The binder covered a long helical face of a Ska2 N-terminal domain-containing protein from Mirini. Leucines and aromatic side chains line this surface, with acidic residues toward the start of the target's chain and arginines toward its end. All structures here were modeled, and every verdict on binding is a prediction drawn from them rather than a measurement.

Target sequence: MEMKMENTFDELEASIEKTGGRLEDIATNLTKCDQFSEAMAGDDETEVVEGLLQTVKQVQTDYKTFRGDLLELRELQKQIRCELQMSAHELQNRLLSLRLRMQSNQSVSNTDLDTAYGTYLH

Starting binder, a four-helix minibinder of 91 residues: MKKIKKEPKEILAAFFGDDFVEMFESAAKEVKALKKAFKKLKKAKTDEEEIEAMLEFVEVLKKSDGDDEKEEKQLDDIEDGLKELKKELKK

Co-folded model of the target and the binder:
Amino acid sequence: MEMKMENTFDELEASIEKTGGRLEDIATNLTKCDQFSEAMAGDDETEVVEGLLQTVKQVQTDYKTFRGDLLELRELQKQIRCELQMSAHELQNRLLSLRLRMQSNQSVSNTDLDTAYGTYLH
Amino acid sequence: MKKIKKEPKEILAAFFGDDFVEMFESAAKEVKALKKAFKKLKKAKTDEEEIEAMLEFVEVLKKSDGDDEKEEKQLDDIEDGLKELKKELKK
């Protein structure tokens, strides 16, 4: 469980970083479109139109890829949520173990039982 | 002519929706907090360190909780138990 959750955290972090990079690229290209709109108001049409069309094409491509990345991120979030629910049961078991250890340290009775009997949720 | 507001976040919210931007930022913060709490738990060597790491982990779980009343009660019970044990250690 602990090793599995670490891998899931790493995958989710990588997915978030990838998606974040894609978002920054899209925001940059949308800013370029706004700059081209300003330039069209002022002068030379040929180079401005070519730049705008190329930028729009790039945004369309990035958007399609981004939607795929977003769906993958959603699936990872569902996976981590399931693993977190299982973690609540393990926290309950750790709490019991802590209570037993602290009782052992207080008194002579040395019943150091690792009881997992309270784990029963899905 | 229009200047773009400082934060690209507003542009992306208009394009992808407000809920998405909030979800993305929340997910990133949650993952970092969980990973940090998990590392603390793995490194804990004393009962006090373990109790503190478990409290931090529970706190993050409660913030990431949906609307599951049963899970929230379970987490509250765990948190209360940890706080009791923390009091015992200070005696």
């Amino acid at each position: 469980m602990e090793m599995k959750m670490e891998n899931t955290f790493d995958e989710l972090e990588a997915s978030i970083e990838k998606t974040g990079g894609r978002l920054e690229d899209i925001a940059t290209n949308l800013t370029k479109c706004d700059q081209f709109s300003e330039a069209m108001a002022g002068d030379d049409e040929t180079e401005v139109v070519e730049g705008l069309l190329q930028t729009v094409k790039q945004v369309q491509t990035d958007y399609k890829t981004f939607r795929g990345d977003l769906l993958e991120l959603r699936e990872l979030q569902k996976q981590i949520r399931c693993e977190l629910q299982m973690s609540a049961h393990e926290l309950q078991n750790r709490l019991l173990s802590l209570r037993l250890r602290m009782q052992s340290n207080q008194s002579v009775s040395n019943t150091d039982l690792d009881t997992a009997y309270g784990t029963y949720l899905h | 002519m229009k200047k773009i507001k400082k934060e690209p976040k507003e542009i992306l919210a208009a394009f992808f929706g407000d809920d998405f931007v909030e979800m993305f930022e929340s997910a990133a913060k949650e993952v970092k907090a969980l990973k940090k709490a998990f590392k603390k738990l793995k490194k804990a060597k004393t009962d006090e360190e373990e109790i503190e790491a478990m409290l931090e982990f529970v706190e993050v779980l409660k913030k990431s909780d949906g609307d599951d009343e049963k899970e929230e009660k379970q987490l509250d019970d765990i948190e209360d138990g940890l706080k009791e044990l923390k009091k015992e250690l200070k005696k």

## Variant 1

Lys42Tyr, Leu75Phe and Ile78Leu were together predicted to be neutral. Binder position 42 traded a salt bridge with target Glu6 for packing against Glu2. In helix 4, Leu78 rested on target Ala88 instead of Leu91 and Gln92, while Phe75 found no steady partner. The starting binder remained the best design so far.

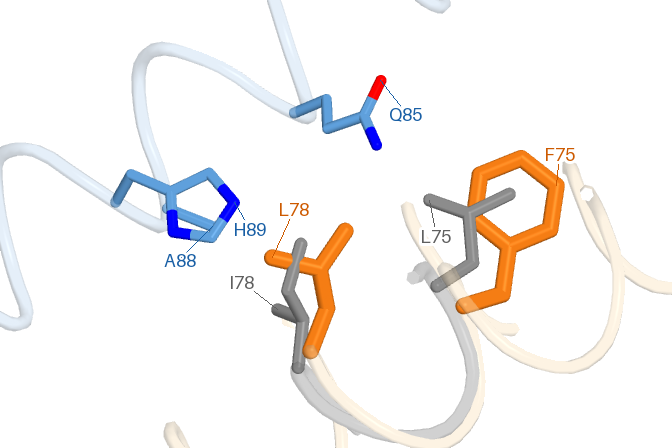
Ile78Leu and Leu75Phe near target Gln85, Ala88 and His89, with the old binder overlaid on the new pose, old side chains gray, new ones orange and target residues blue. Dashes in these pictures mark polar contacts in a single prediction; only those that persist from model to model count as bonds in the text.

## Variant 2

Pro8His with Asp67Leu was predicted to improve binding. In helix 1, Pro8 had only grazed target Ala27, whereas histidine packed against it and hydrogen-bonded to Glu24. In the loop before helix 4, leucine replaced an unengaged aspartate and met target Leu84. Either the new polar bond or the extra nonpolar contact could explain the gain, and both mutations were carried forward.

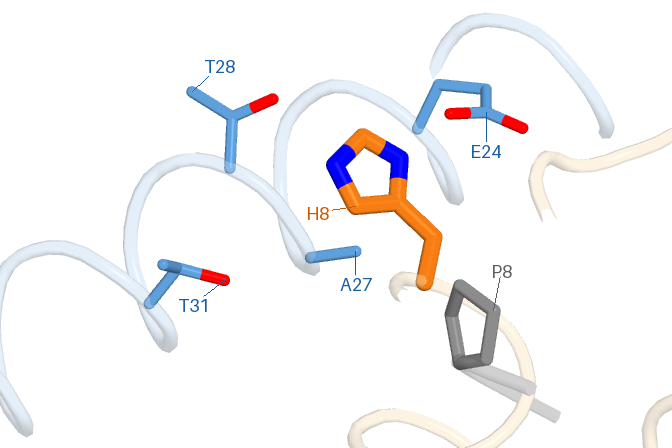
Pro8His beside target Glu24, Ala27, Thr28 and Thr31.

## Variant 3

Lys5Met, Leu41Met and Lys42Glu left predicted affinity about the same and were not kept. Binder residue 5 bonded to target Glu24 through its backbone, which methionine preserved. Met41 added target Leu91 to the existing Arg94 contact. Glu42 put a like charge beside target Glu6, but binder Lys39 formed a salt bridge there, perhaps compensating.

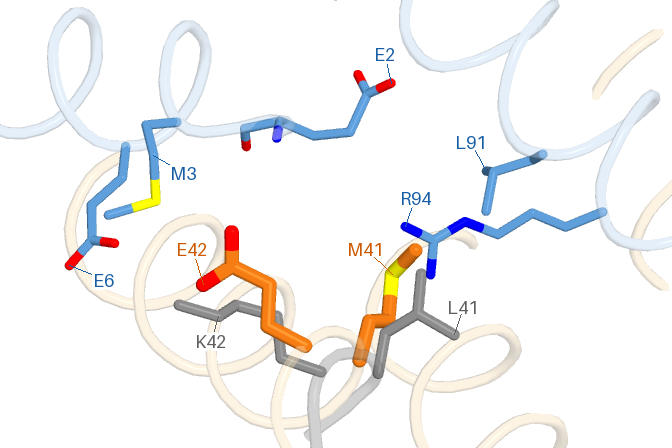
Lys42Glu and Leu41Met with target Glu2, Glu6, Leu91 and Arg94.

## Variant 4

The combination of Ile11Ser, Lys35Ile and Gly66Tyr made little difference to the prediction and was dropped. The smaller Ser11 kept target Leu30 but lost Ala27 and Thr31. In helix 2, Ile35 still touched target Phe9 but gave up lysine's salt bridges to Asp10 and Glu13. Tyr66 exchanged a backbone bond to target Arg81 for packing on Gln77, Ile80 and Arg81, so gains and losses may have canceled.

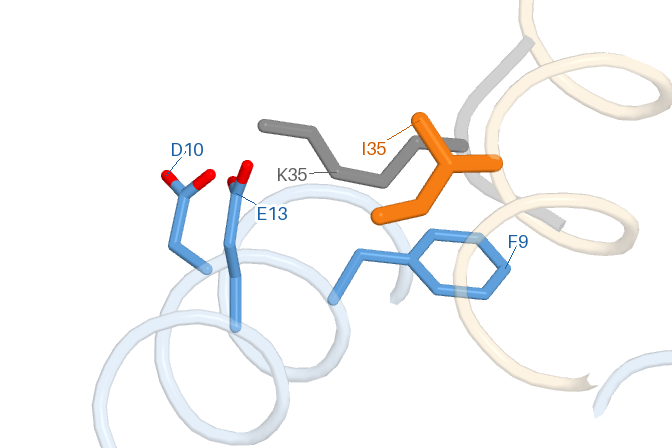
Lys35Ile next to target Phe9, Asp10 and Glu13.

## Variant 5

Leu12Trp, Leu41Tyr and Ser64Met were predicted to be neutral as a group. Trp12 added target Ile26 to leucine's contacts with Leu23 and Ala27, and Met64 sat more fully against target Leu84 than serine had. Tyr41, however, largely withdrew from target Arg94. The added bulk brought no net benefit, and variant 2 stayed in place.

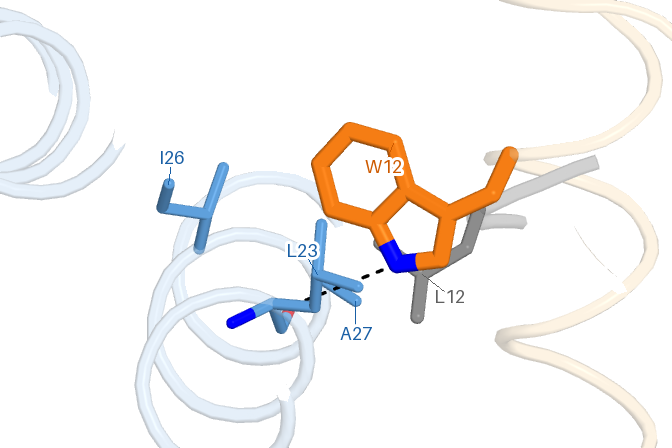
Leu12Trp against target Leu23, Ile26 and Ala27.

## Variant 6

With Met1Trp and Leu12Met, the binder came out behind in the prediction. Residue 1 moved from target Ile16 and Glu17 to Leu23, while Met12 held Leu23 but lost Ala27. Binder Lys5 and His8 also lost their hydrogen bonds to target Glu24, suggesting a less well seated amino terminus. Neither mutation was retained.

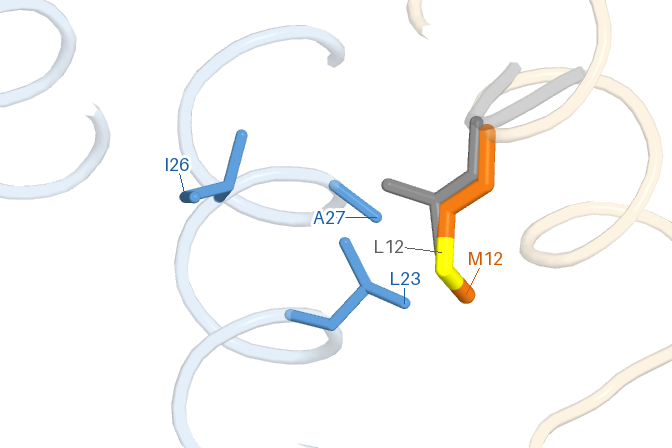
Leu12Met near target Leu23, Ile26 and Ala27.

## Variant 7

Val31Thr with Glu50Arg was predicted to be strongly deleterious and was discarded. The complex could not be modeled with confidence, leaving only the old contacts as a guide. Val31, in helix 2, had nestled against target Leu12, Glu13 and Ile16, where a hydroxyl might be poorly accommodated. Glu50, in helix 3, had bridged target Arg94 and Arg101, which would probably repel another arginine.

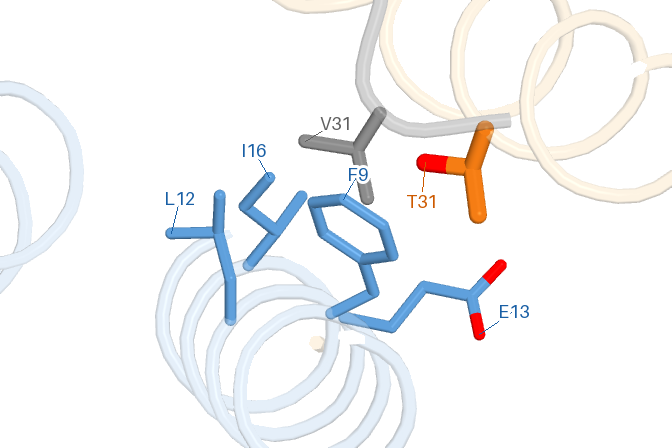
Val31Thr overlaid on the earlier design's pose, with target Phe9, Leu12, Glu13 and Ile16.

## Variant 8

Phe15Leu and Phe38Leu had no appreciable effect on predicted binding. Binder residue 15 switched from target Leu30 to Tyr63, and residue 38 kept target Glu6 and Phe9 while exchanging Met5 for Glu2. A smaller hydrophobic side chain apparently served at both sites, but the best design so far kept its phenylalanines.

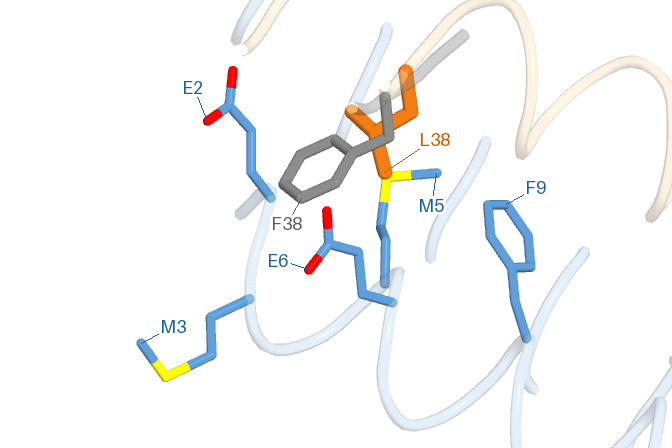
Phe38Leu among target Glu2, Met5, Glu6 and Phe9.

## Variant 9

Predicted affinity decreased with Ile4Leu and Val31Met, and the pair was set aside. Leu4 made firmer contact with target Leu23 and Glu24, and Met31 kept valine's partners, target Leu12, Glu13 and Ile16. These contacts do not explain the decline. Nearby, binder Lys35 stopped packing against target Glu13, a possible sign of crowding by the longer methionine.

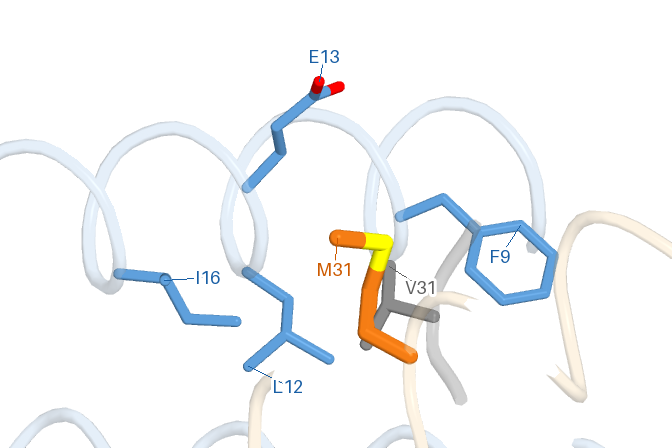
Val31Met facing target Phe9, Leu12, Glu13 and Ile16.

## Variant 10

Ser64Tyr and Gly66Pro, both in the loop before helix 4, came out ahead in the prediction. Serine had just brushed target Leu84, while tyrosine covered both Ile80 and Leu84. Pro66 lost glycine's backbone bond to target Arg81, but binder Asp65 formed a salt bridge with that arginine. Broader packing or a stiffer loop may have helped, and this became the best design so far.

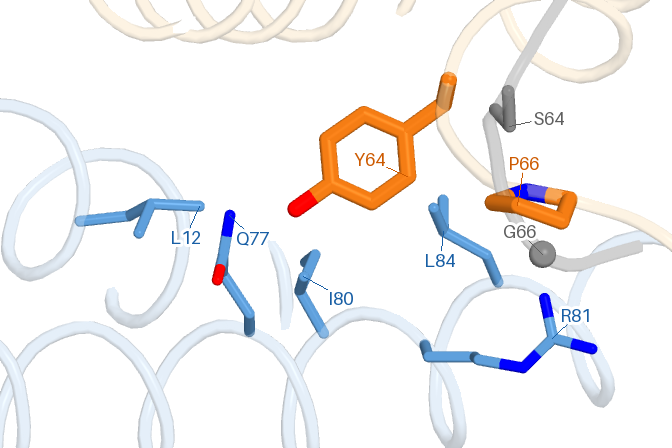
Ser64Tyr and Gly66Pro near target Gln77, Ile80, Arg81 and Leu84.

## Variant 11

Tyr64Arg with Glu71Thr was predicted to be beneficial, and both were adopted. The mutated side chains offered little explanation. Arg64 kept target Leu84 but lost Ile80 and lay near the like-charged Arg81, while Thr71, in helix 4, gave up glutamate's hydrogen bond to target Gln85. Binder Leu67, however, gained packing and a backbone bond with target Arg81, so the loop may have settled more favorably.

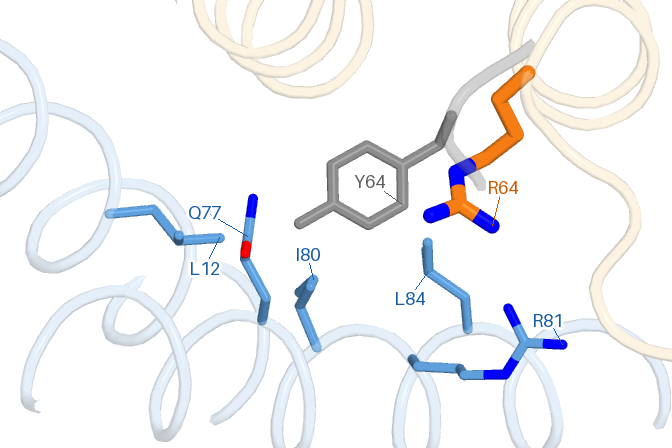
Tyr64Arg near target Gln77, Ile80, Arg81 and Leu84.

## Variant 12

Predicted affinity increased with His8Asn, Phe24Leu and Met54Val, giving a new best design so far. Each smaller residue touched less of the target: Asn8 kept Ala27 without the Glu24 bond, Leu24 kept Ile16 and Thr19 without Gly20, and Val54 kept Leu91 without Arg94, Leu95 or Leu98. Meanwhile, binder Leu12, Phe20 and Ala27 reached target Ile26, Leu70 and Ile16, respectively. Trimming may have let the helices fit together better.

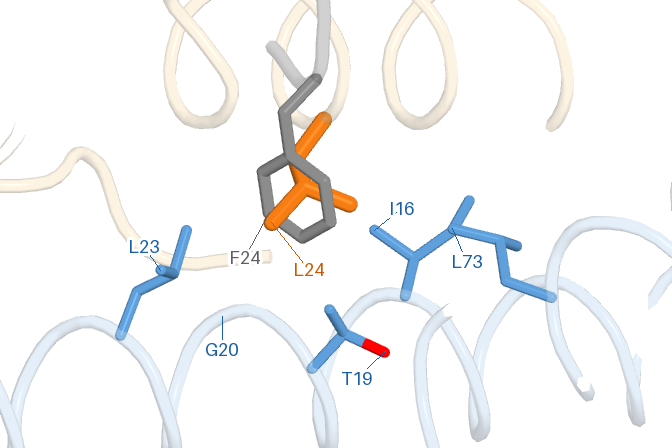
Phe24Leu beside target Ile16, Thr19, Gly20 and Leu23.

## Variant 13

Asn8Ile, Leu67Asn and Leu89Lys were predicted to impair binding severely and were rejected. Ile8 and Lys89 retained their contacts with target Ala27 and Met102, respectively. Asn67, though, lost all of leucine's packing on target Arg81, Leu84 and Gln85, along with its backbone bonds. That makes the polar loop residue the likeliest cause, although binder Phe16 also left target Leu23 and Phe66.

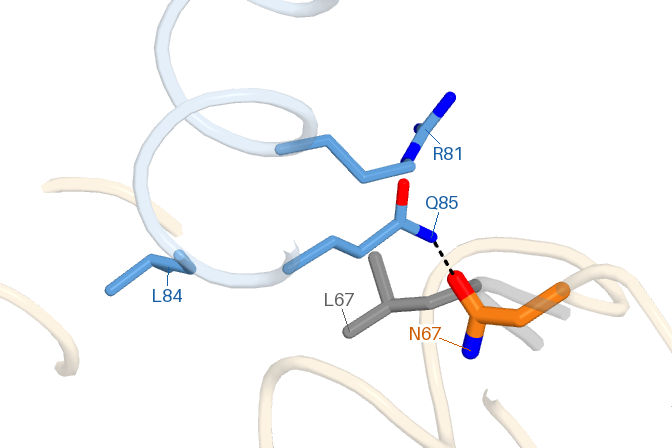
Leu67Asn opposite target Arg81, Leu84 and Gln85.

## Variant 14

Val31Met with Glu50Phe fell far behind in the prediction and was not kept. No reliable pose emerged. Methionine may have been too long for valine's place against target Phe9, Leu12 and Glu13, and phenylalanine had no charge to pair with target Arg94 and Arg101. Since Met31 had allowed a pose in variant 9, losing Glu50 plausibly added to the damage.

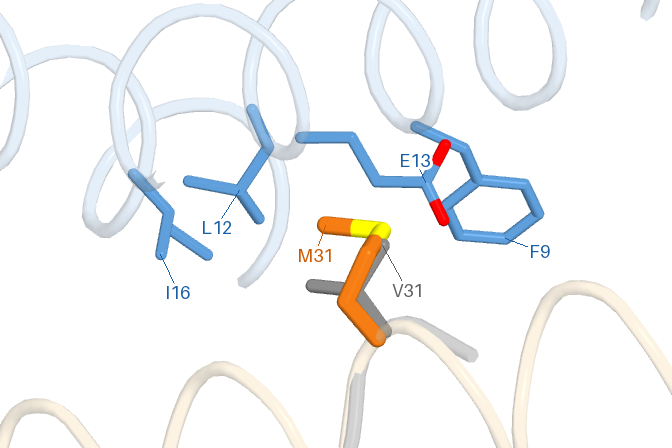
Val31Met overlaid on the earlier design's pose, with target Phe9, Leu12, Glu13 and Ile16.

## Variant 15

Ile11Phe, Val31Met and Leu34Val sharply decreased predicted affinity and were discarded. Phe11 kept target Leu30 but lost Ala27, Met31 kept target Phe9 and Leu12 but lost Glu13, and Val34 preserved leucine's contacts with target Phe9 and Leu84. Binder Phe16 again parted from target Leu23 and Phe66, suggesting that the changed side-chain sizes disturbed packing beyond their own sites.

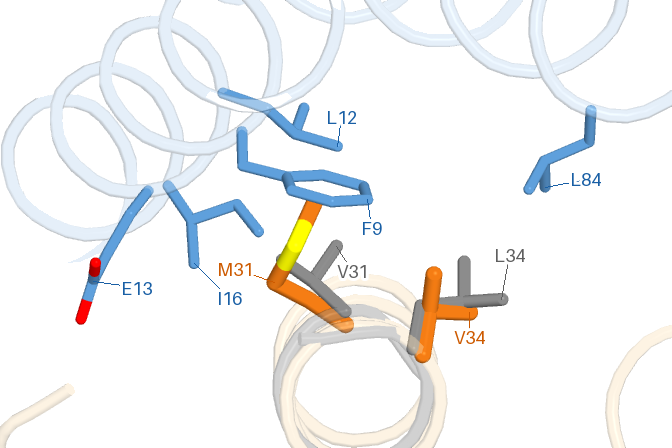
Val31Met and Leu34Val with target Phe9, Leu12, Glu13 and Leu84.

## Variant 16

Met1Arg, Leu75Ala and Ile78Leu were predicted to be highly deleterious, and none was retained. The binder shifted on the target. Arg1 lost methionine's contact with target Ile16, Ala75 lost a marginal one with Leu91, and Leu78 moved from Leu91 and Gln92 to Ala88. Ile78Leu had been tolerated in variant 1, so the other mutations, or their combination with it, may have mattered more.

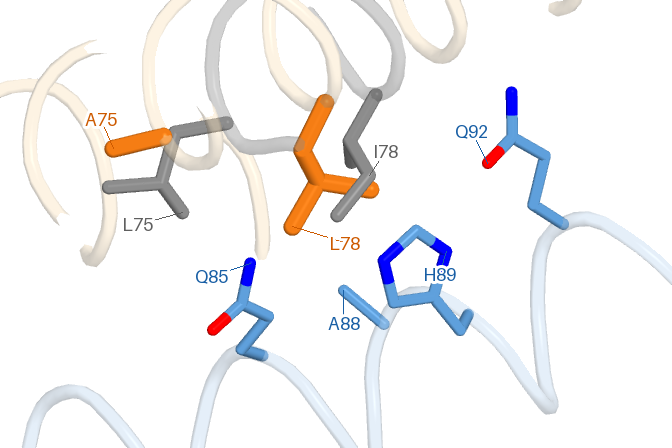
Ile78Leu and Leu75Ala near target Gln85, Ala88, His89 and Gln92, with the old binder overlaid on the new pose.

## Variant 17

Predicted binding dropped steeply with Val31Thr and Ile51Ala, leaving the best design so far unchanged. The model gave no trustworthy placement. Threonine brought polarity to valine's site against target Phe9, Leu12 and Glu13, while alanine removed most of the helix 3 side chain that had touched target Leu98. Glu50 was intact this time, which strengthened the suspicion against Thr31 without isolating it.

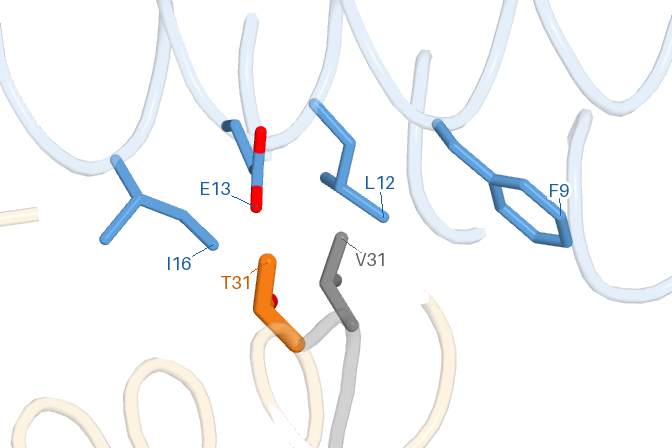
Val31Thr overlaid on the earlier design's pose, with target Phe9, Leu12, Glu13 and Ile16.

## Variant 18

Lys42Ile with Glu50Leu came out far behind in the prediction and was dropped. Ile42 exchanged the salt bridge to target Glu6 for packing on Glu2. Leu50 made no lasting contact, forfeiting target Arg94, Leu98 and Arg101. Lys42 had been replaced without a net penalty in variants 1 and 3, so the loss of Glu50 was the more probable cause.

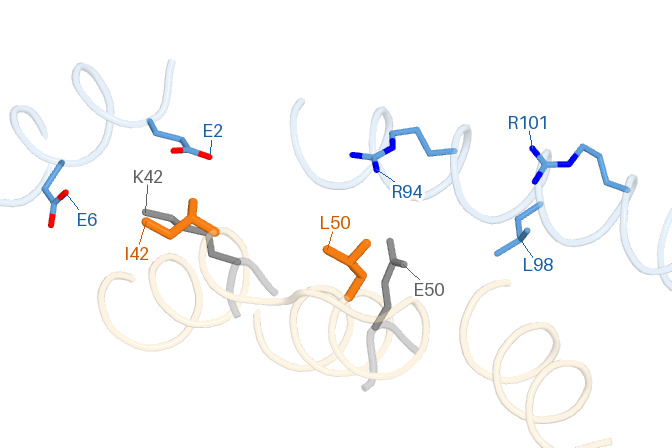
Glu50Leu and Lys42Ile with target Glu2, Glu6, Arg94, Leu98 and Arg101.

## Variant 19

Leu34Glu and Glu50Met were predicted to impair binding greatly and were not adopted. No dependable pose was obtained. Glu34 introduced a charge where leucine had met target Phe9 and Leu84, and Met50 removed the charge that had paired with target Arg94 and Arg101. Either mismatch might have been enough.

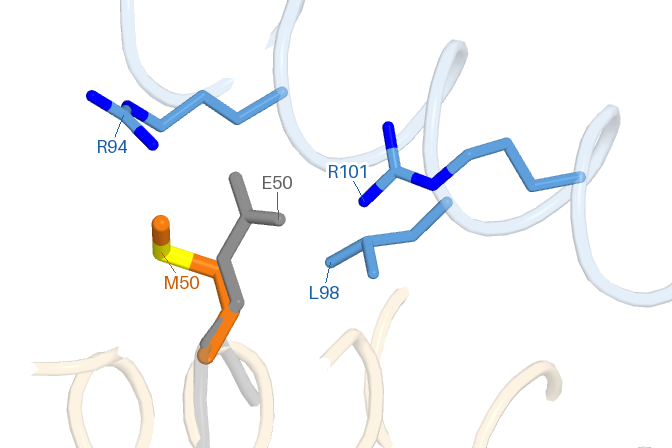
Glu50Met overlaid on the earlier design's pose, with target Arg94, Leu98 and Arg101.

## What the predictions favor

Variant 12 was the best design overall, far ahead of the start in the prediction and with a confidently modeled interface. Relative to the starting binder, it carried Pro8Asn, Phe24Leu, Met54Val, Ser64Arg, Gly66Pro, Asp67Leu and Glu71Thr.

Final sequence: MKKIKKENKEILAAFFGDDFVEMLESAAKEVKALKKAFKKLKKAKTDEEEIEAVLEFVEVLKKRDPLDEKTEKQLDDIEDGLKELKKELKK

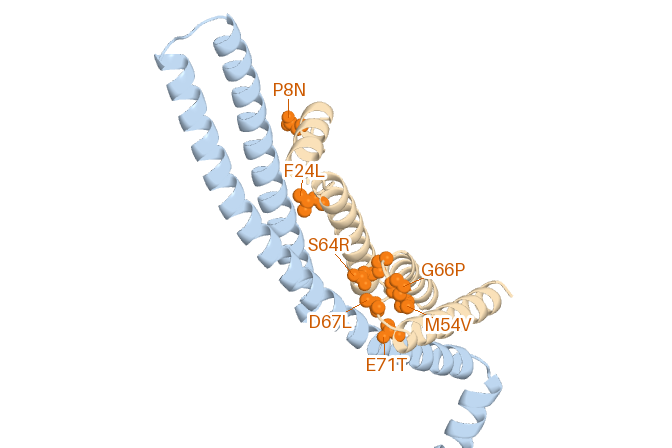
The final complex, with the target pale blue, the binder pale orange and side chains that differ from the start as orange spheres.

The predictions favored a long hydrophobic interface with well-fitted side chains. Binder Leu12, Phe16 and Phe20 covered the patch formed by target Leu23, Ile26, Tyr63, Phe66 and Leu70. Binder Leu34 met target Phe9 and Leu84, while Val54, Phe57, Ile78, Leu82 and Leu85 covered the stripe of target Leu91, Leu95 and Leu98. More bulk was not consistently helpful, and the best design had smaller residues than the start at 24 and 54.

Three binder positions stood out, although no mutation was tested alone. Position 31 favored a small, nonpolar valine against target Phe9, Leu12 and Glu13, since every variant with threonine or methionine there fell behind. Position 50 favored glutamate between target Arg94 and Arg101, and every replacement accompanied a large predicted loss. Position 67 favored leucine against target Arg81, Leu84 and Gln85, in a loop that also carried Arg64 and Pro66.

The salt bridges from binder Lys35 and Lys42 appeared more dispensable. The predictions argued mainly against removing the acid at 50, enlarging residue 31, placing polar side chains at 31, 34 or 67, and combinations that pulled binder Phe16 away from target Leu23 and Phe66.